Substitutions in a minibinder against a DUF1934 protein

Our target is a DUF1934 domain-containing protein from Salisediminibacterium. The site is built mostly from beta strands, with loops alongside, and mixes hydrophobic and aromatic side chains with charged ones.

Here is the target: MTHKGQAVHVRIHTLITDGDRQESHTMEAGGRLLQGSGLLVIRFTEPKEAGERPTTQQIKCTESEMTVRRQGQVTMNQRFSEGVTTEGVYETPELRMPMETTTTRLSQEWDDVSGRGEIALSYDLVLQGEKTGRYDMTITLKEATAT

And here is the starting design, a minibinder of 93 residues: DPKEFKRLLIRAFIYYMFGKPSEEEEPLDELLEAISNPGAFSFSPDDDSEEFLAQLEALLRLIYKRFASKMSKSEKKAFSRAINLVAQALAAR

This is the structural model for those sequences.
Amino acid sequence: MTHKGQAVHVRIHTLITDGDRQESHTMEAGGRLLQGSGLLVIRFTEPKEAGERPTTQQIKCTESEMTVRRQGQVTMNQRFSEGVTTEGVYETPELRMPMETTTTRLSQEWDDVSGRGEIALSYDLVLQGEKTGRYDMTITLKEATAT
Amino acid sequence: DPKEFKRLLIRAFIYYMFGKPSEEEEPLDELLEAISNPGAFSFSPDDDSEEFLAQLEALLRLIYKRFASKMSKSEKKAFSRAINLVAQALAAR
Repeated sequence: MTHKGQAVHVRIHTLITDGDRQESHTMEAGGRLLQGSGLLVIRFTEPKEAGERPTTQQIKCTESEMTVRRQGQVTMNQRFSEGVTTEGVYETPELRMPMETTTTRLSQEWDDVSGRGEIALSYDLVLQGEKTGRYDMTITLKEATAT
Repeated sequence: DPKEFKRLLIRAFIYYMFGKPSEEEEPLDELLEAISNPGAFSFSPDDDSEEFLAQLEALLRLIYKRFASKMSKSEKKAFSRAINLVAQALAAR
């Protein structure tokens, strides 16, 4: 298939809660969206730090499962499945960090009329045997006006 | 406390993972305070696994590489000392 999808603006907001501590992070990028038959595939290049190689990200989201694949300065592959504990790994040239996620919520929607969509994902993350908190992620998609 | 130090390091790594810090946040400040107090942590080849020590060294080097420009001279020295302690413990295995 040669279809490249449509241009979208991607906003990812993650709220991290760990006991009394709470913080949030936001990332925005221009990207591409393919959608159909209950599937959303989003591709974008992450904003990069000075001196790092670019990292591309692909998010595949069905009704029940989401995968995040990152390649470049960071190599990462993580699967999220509602009600399930799954494993992944976060790698840089310096570091390999195994990850465990337990997914408590996953939903996705795209509205062709408005050109807007959202993925909501909630999970608990364990790194090196340490619970690091609850992560509530919202991915907001908007059709780009300048194709 | 080596467990607490590991937890602070993992918090600083999460901060790194989820995007650029726009402003200095408490997890990095806590780590820098802990690392500046050498009595607050120790590493043992007998008590800590090779995998744990190697990952800890990698985390320290990664955080140092990313945030050294925001550290004082004494904080950089404390960081180098911590890396050396972990490397020594790893080498003694």

All the structures and binding effects we will discuss are computed, not measured.

At the outset, the binder's helix 1 lies across the strands, reaching target H25, Y90 and E130, while helix 3 meets the region around target L95. Each mutant is made from the best design so far, which I call the parent, and is compared with it. Substitutions are always in the binder, and I will say when a residue is the target's.

We begin with K6R+G39D, which ranks about level with the parent. In helix 1, K6 rests against target E130. Arginine keeps that contact, adds a salt bridge to it and hydrogen-bonds to the backbone of target Q128. Position 39, in a loop, makes no lasting contact in either form. The added bonds bring no net gain, and the parent stays.

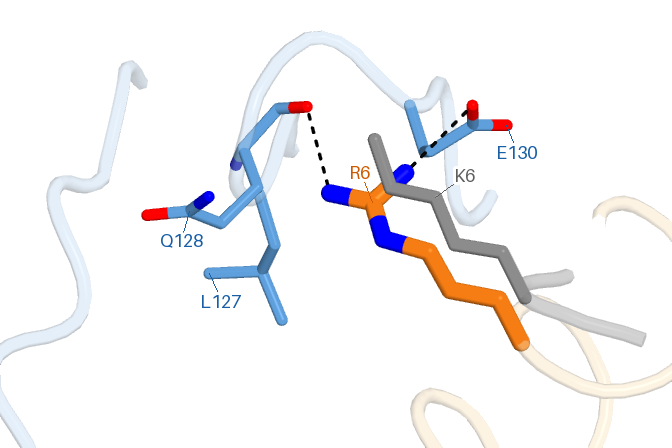
K6R beside target L127, Q128 and E130, with the old side chain gray, the new one orange and target residues blue, as in all the close-ups. Only one of the repeated predictions is pictured each time, with dashes for its possible hydrogen bonds; the text follows the consensus of the predictions, so the two can differ.

Next, K6D+F18V is a far poorer predicted binder. It cannot be placed reliably on the target, so we have no new contacts to read. Aspartate may repel target E130, and valine may be too short to replace the F18 ring against target T14, H25 and Y135. We cannot separate these two helix 1 changes, and neither is kept.

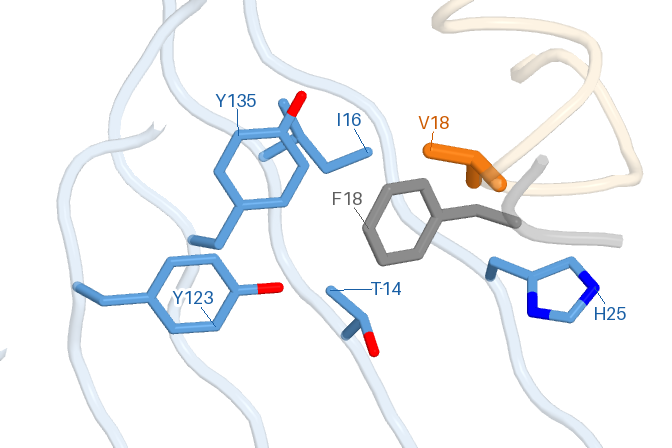
F18V with target T14, I16, H25, Y123 and Y135.

I10L is predicted to improve binding. Isoleucine at this helix 1 position touches target E130, whereas leucine also reaches target L127. Moving the branch one carbon outward probably suits that hydrophobic neighbor. Elsewhere, binder E26 gains a salt bridge to target R21, and binder Q55 loses a hydrogen bond to the backbone of target R96. This mutant becomes the parent.

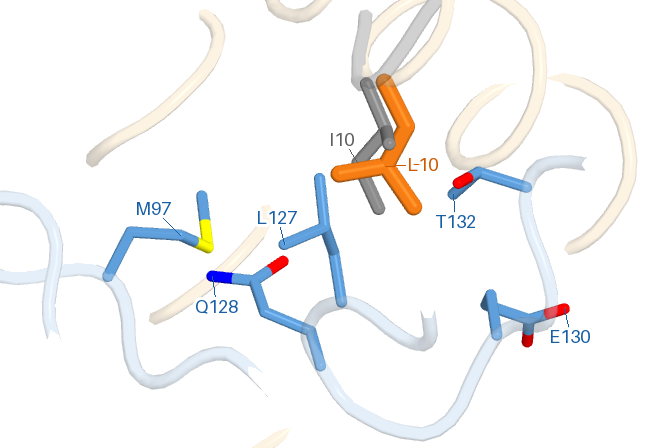
I10L among target M97, L127, Q128, E130 and T132.

F18L+L59M ranks better than that parent. In helix 1, L18 keeps target T14 and H25 but gives up the ring's contacts with target I16 and Y135. In helix 3, M59 grazes target M97 and Q128, as leucine did, and target L95 too. Binder Y15 gains a hydrogen bond to the backbone of target S24, and binder M17 engages target R70 and M99, though the E26 salt bridge goes. Perhaps helix 1 settles more comfortably, but this mutant alone cannot apportion the credit. Both substitutions go forward.

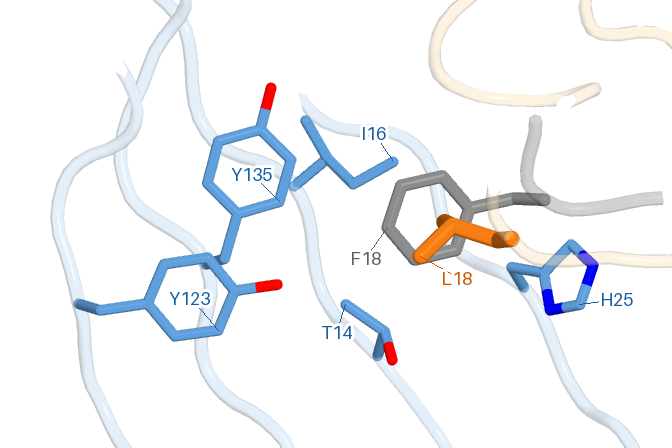
F18L with target T14, I16, H25, Y123 and Y135.

With K65R, predicted binding is essentially unchanged. In this parent the helix 3 lysine has no consistent partner, while arginine forms a salt bridge with target E94. Exposed charge pairs often repay little more than the cost of shedding water, which may apply here. We keep lysine.

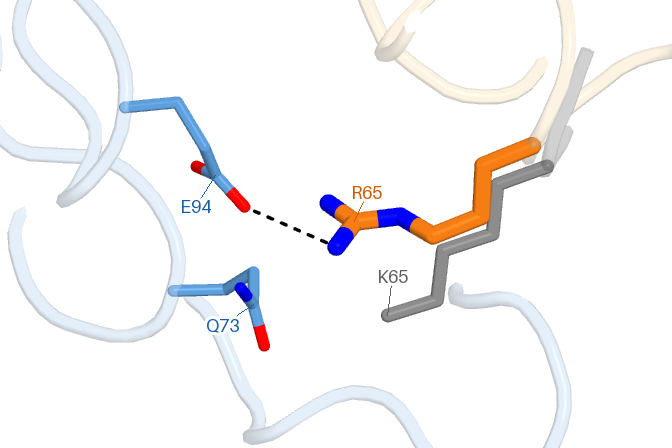
K65R near target Q73 and E94.

The I14A mutant is expected to be a stronger binder. Isoleucine, in helix 1, contacts target L127, T132 and Y135, and alanine retains only T132. Its neighbors gain, however: binder R7 meets target E130, binder L10 meets target Q128, and binder Y15 meets target I16. My inference is that a small side chain lets the helix lie closer to the strands. Although binder R66 loses its salt bridge to target E52, A14 joins the parent.

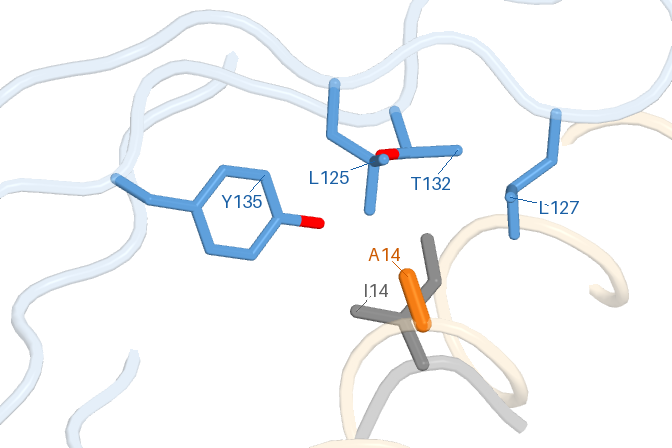
I14A facing target L125, L127, T132 and Y135.

E26Q leaves the ranking about where it is. Neither glutamate nor glutamine at this loop position holds on to the target, so removing the charge plausibly matters little. The parent stands.

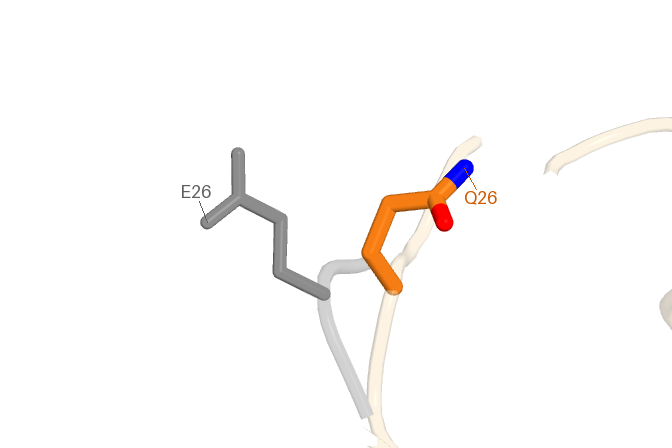
E26Q, with no target residue near enough to be drawn.

L62E is predicted to impair binding. In helix 3, leucine lies against target E94 and L95, whereas glutamate only brushes E94. The likely costs are a lost hydrophobic contact and a negative charge placed beside another. Leucine stays.

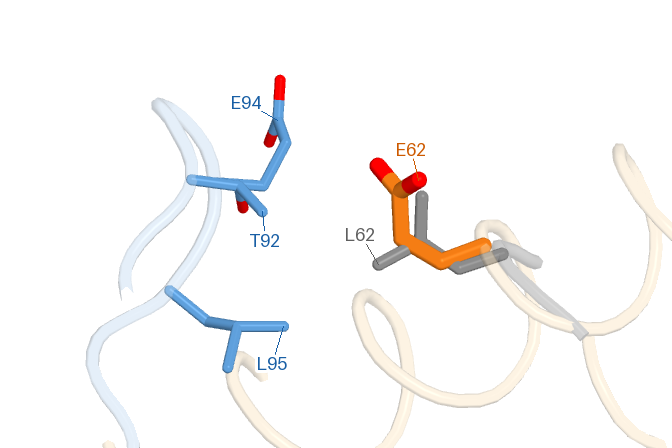
L62E beside target T92, E94 and L95.

E25D is comparable to the parent by the score. The loop glutamate leans on target S24. The shorter aspartate hydrogen-bonds to it and to the backbone of target T26, and touches target H25. But binder S22 and E23 lose some contacts along the same strand, so the loop seems to trade one grip for another. We retain E25.

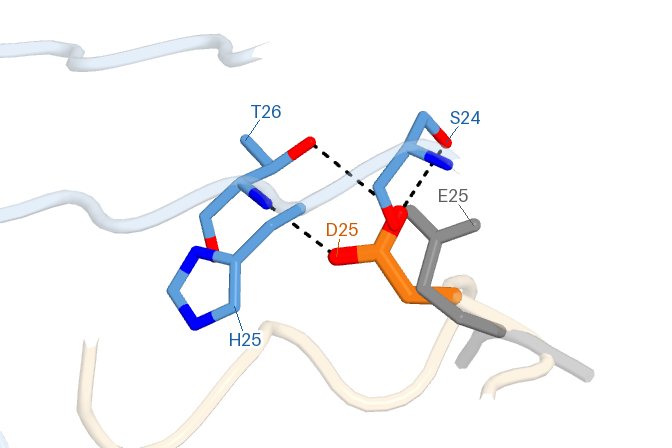
E25D alongside target S24, H25 and T26.

K20N, in the same loop, ranks worse. Lysine lies along target P47, K48 and E49. Asparagine instead contacts target M27 and hydrogen-bonds to target Q57, and the binder shifts on the site. New polar contacts appear, but binder F13 leaves target M97 and binder Y15 loses its bond to target S24. The long lysine may help hold the parent's orientation, and it remains.

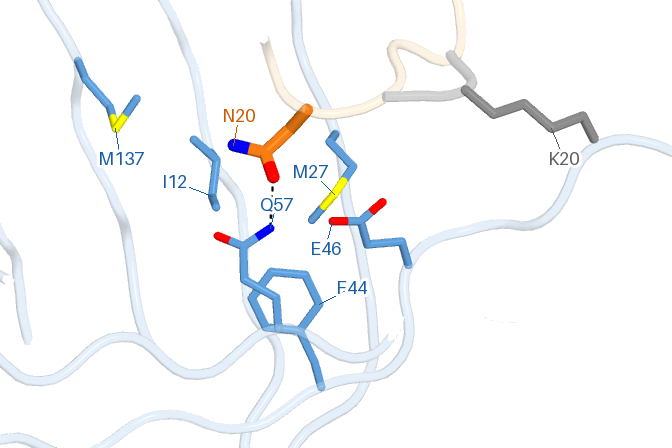
K20N, with the old binder overlaid on the new pose, near target M27, F44, E46 and Q57.

A14L is expected to be a much weaker binder. Where alanine touches target T132, leucine reaches target L125, L127 and Y135. That sounds like a good hydrophobic match, yet binder R7 loses target E130 and binder L18 loses target I16. As with isoleucine, the bulk probably props the helix away from the strands. Alanine stays.

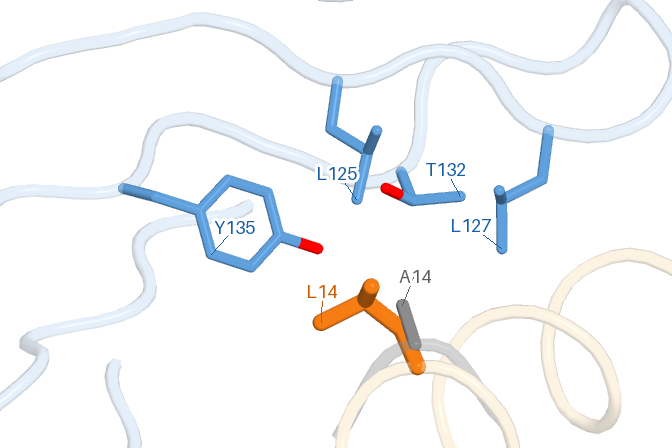
A14L facing target L125, L127, T132 and Y135.

R7M makes little difference to predicted binding. This helix 1 arginine forms a salt bridge with target D18 and rests on target E130, while methionine merely skims E130. The bridge therefore appears dispensable, but the substitution offers no gain and is dropped.

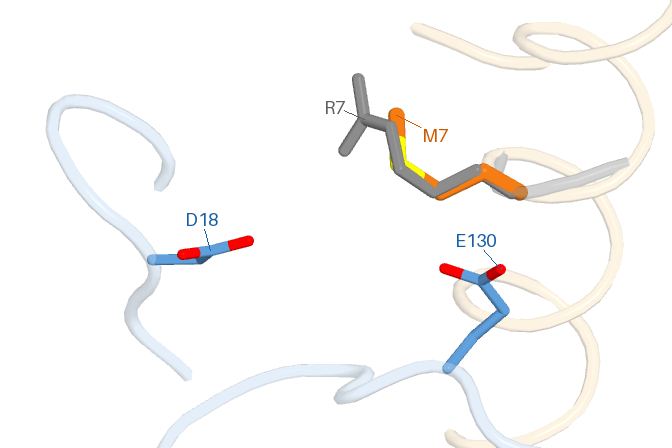
R7M with target D18 and E130.

L28F ranks much like the parent. The loop leucine has no regular contact with the target, and phenylalanine makes only glancing contact with target R21, presumably too little to matter. We keep leucine.

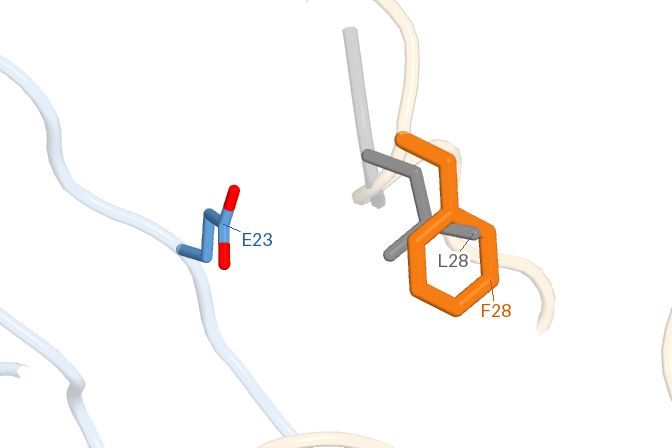
L28F near target E23.

R11Y+A14Y is inferior by the score. In helix 1, Y11 gives up arginine's salt bridge to target D18, removes a positive charge near target R21, and spreads over target I16, D18, R21 and E23. Y14 hydrogen-bonds to target Y123 and contacts target L125, L127 and Y135. Meanwhile binder R7, Y15 and M17 each lose a contact. This fits a cost for bulk at position 14, though the two effects are entangled. Neither is carried forward.

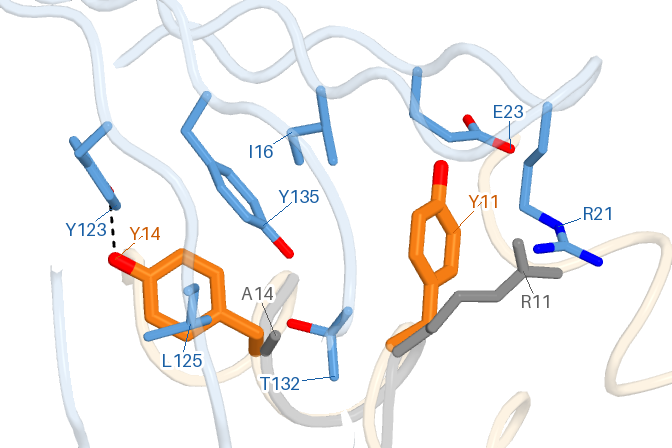
R11Y+A14Y among target I16, R21, E23, Y123, L125, T132 and Y135.

E26Q+Q55D is neither a better nor a poorer predicted binder. Position 26 again has no firm partner. In helix 3, aspartate preserves glutamine's hydrogen bond to target Q128, loses the one to the backbone of target R96, and touches target L95. These changes may roughly cancel, and the parent is unchanged.

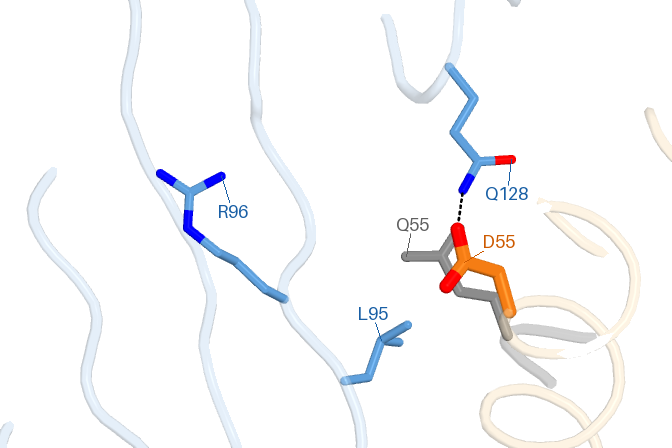
Q55D beside target L95, R96 and Q128.

For K6F+F52Y, the ranking is about the same. By now K6 only grazes target Q128, and phenylalanine makes fuller contact with it. In helix 3, tyrosine loses the faint touch that F52 has on that same residue. Both positions seem peripheral, and neither substitution is kept.

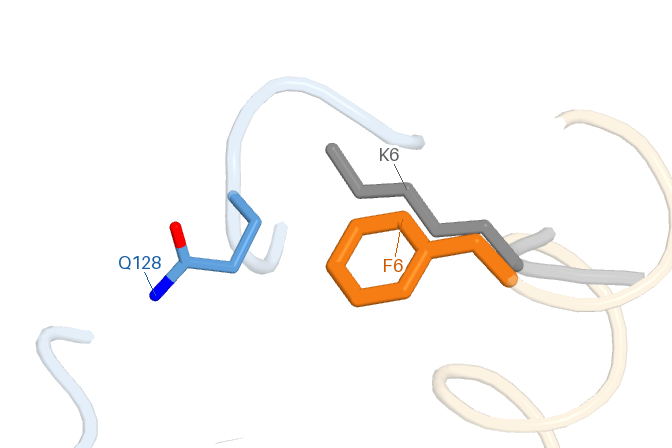
K6F next to target Q128.

M59L, which restores the starting residue in helix 3, ranks far worse. Methionine sits against target M97, and leucine touches both target L95 and M97, so the contacts do not explain the drop. The flexible, unbranched methionine may simply fit better. Because the substitution is made alone, it does show that the predictions depend on M59 in this parent, and methionine stays.

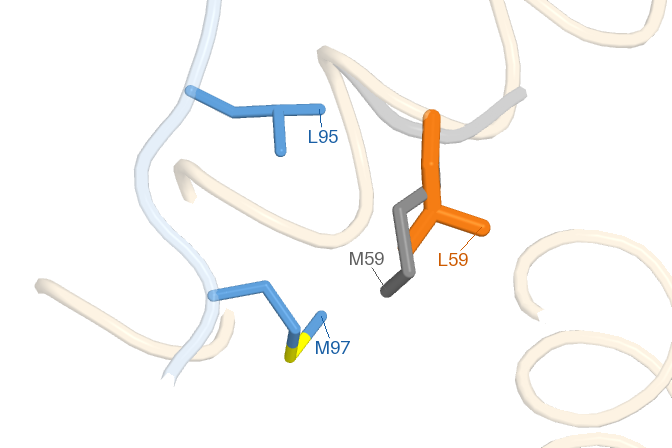
M59L against target L95 and M97.

The best design overall is thus I10L+I14A+F18L+L59M. It ranks far better than the start, and its interface is predicted with confidence.

Its sequence is: DPKEFKRLLLRAFAYYMLGKPSEEEEPLDELLEAISNPGAFSFSPDDDSEEFLAQLEAMLRLIYKRFASKMSKSEKKAFSRAINLVAQALAAR

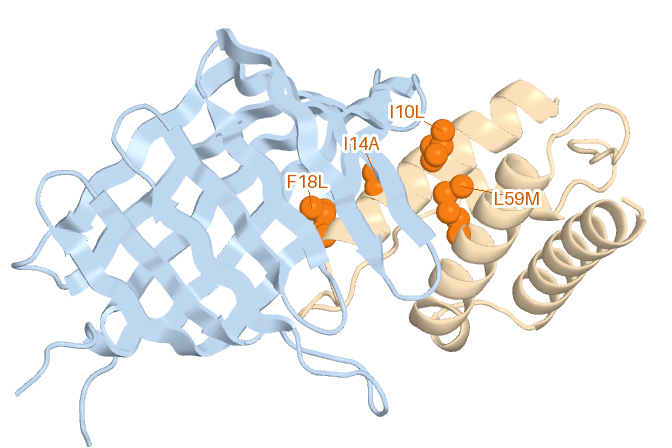
The whole final complex, with the target pale blue, the binder pale orange and the side chains that differ from the start as orange spheres.

So what does this target want from a binder? The predictions favor a helix 1 with a hydrophobic face fitted to the strands. That means leucine at 10, near target Q128 and E130, and a small alanine at 14, against target T132. Leucine at 18 serves against target T14, I16 and H25, although it is never tested alone. Binder F13 and M17 cover the patch around target Y90, and binder Y15 bonds to the backbone of target S24, but no mutant tests alternatives to these three.

Beyond that helix, the predictions favor a long lysine at 20 along target P47 to E49, methionine at 59 against target M97, and a hydrophobic leucine at 62 beside target E94 and L95. They disfavor bulk at 14, asparagine at 20, leucine at 59, glutamate at 62, and the pairing of aspartate at 6 with valine at 18. Extra salt bridges and hydrogen bonds around the edge change little. The predicted gains come from adjusting the size and shape of hydrophobic side chains, even when that means a smaller residue touching less of the target.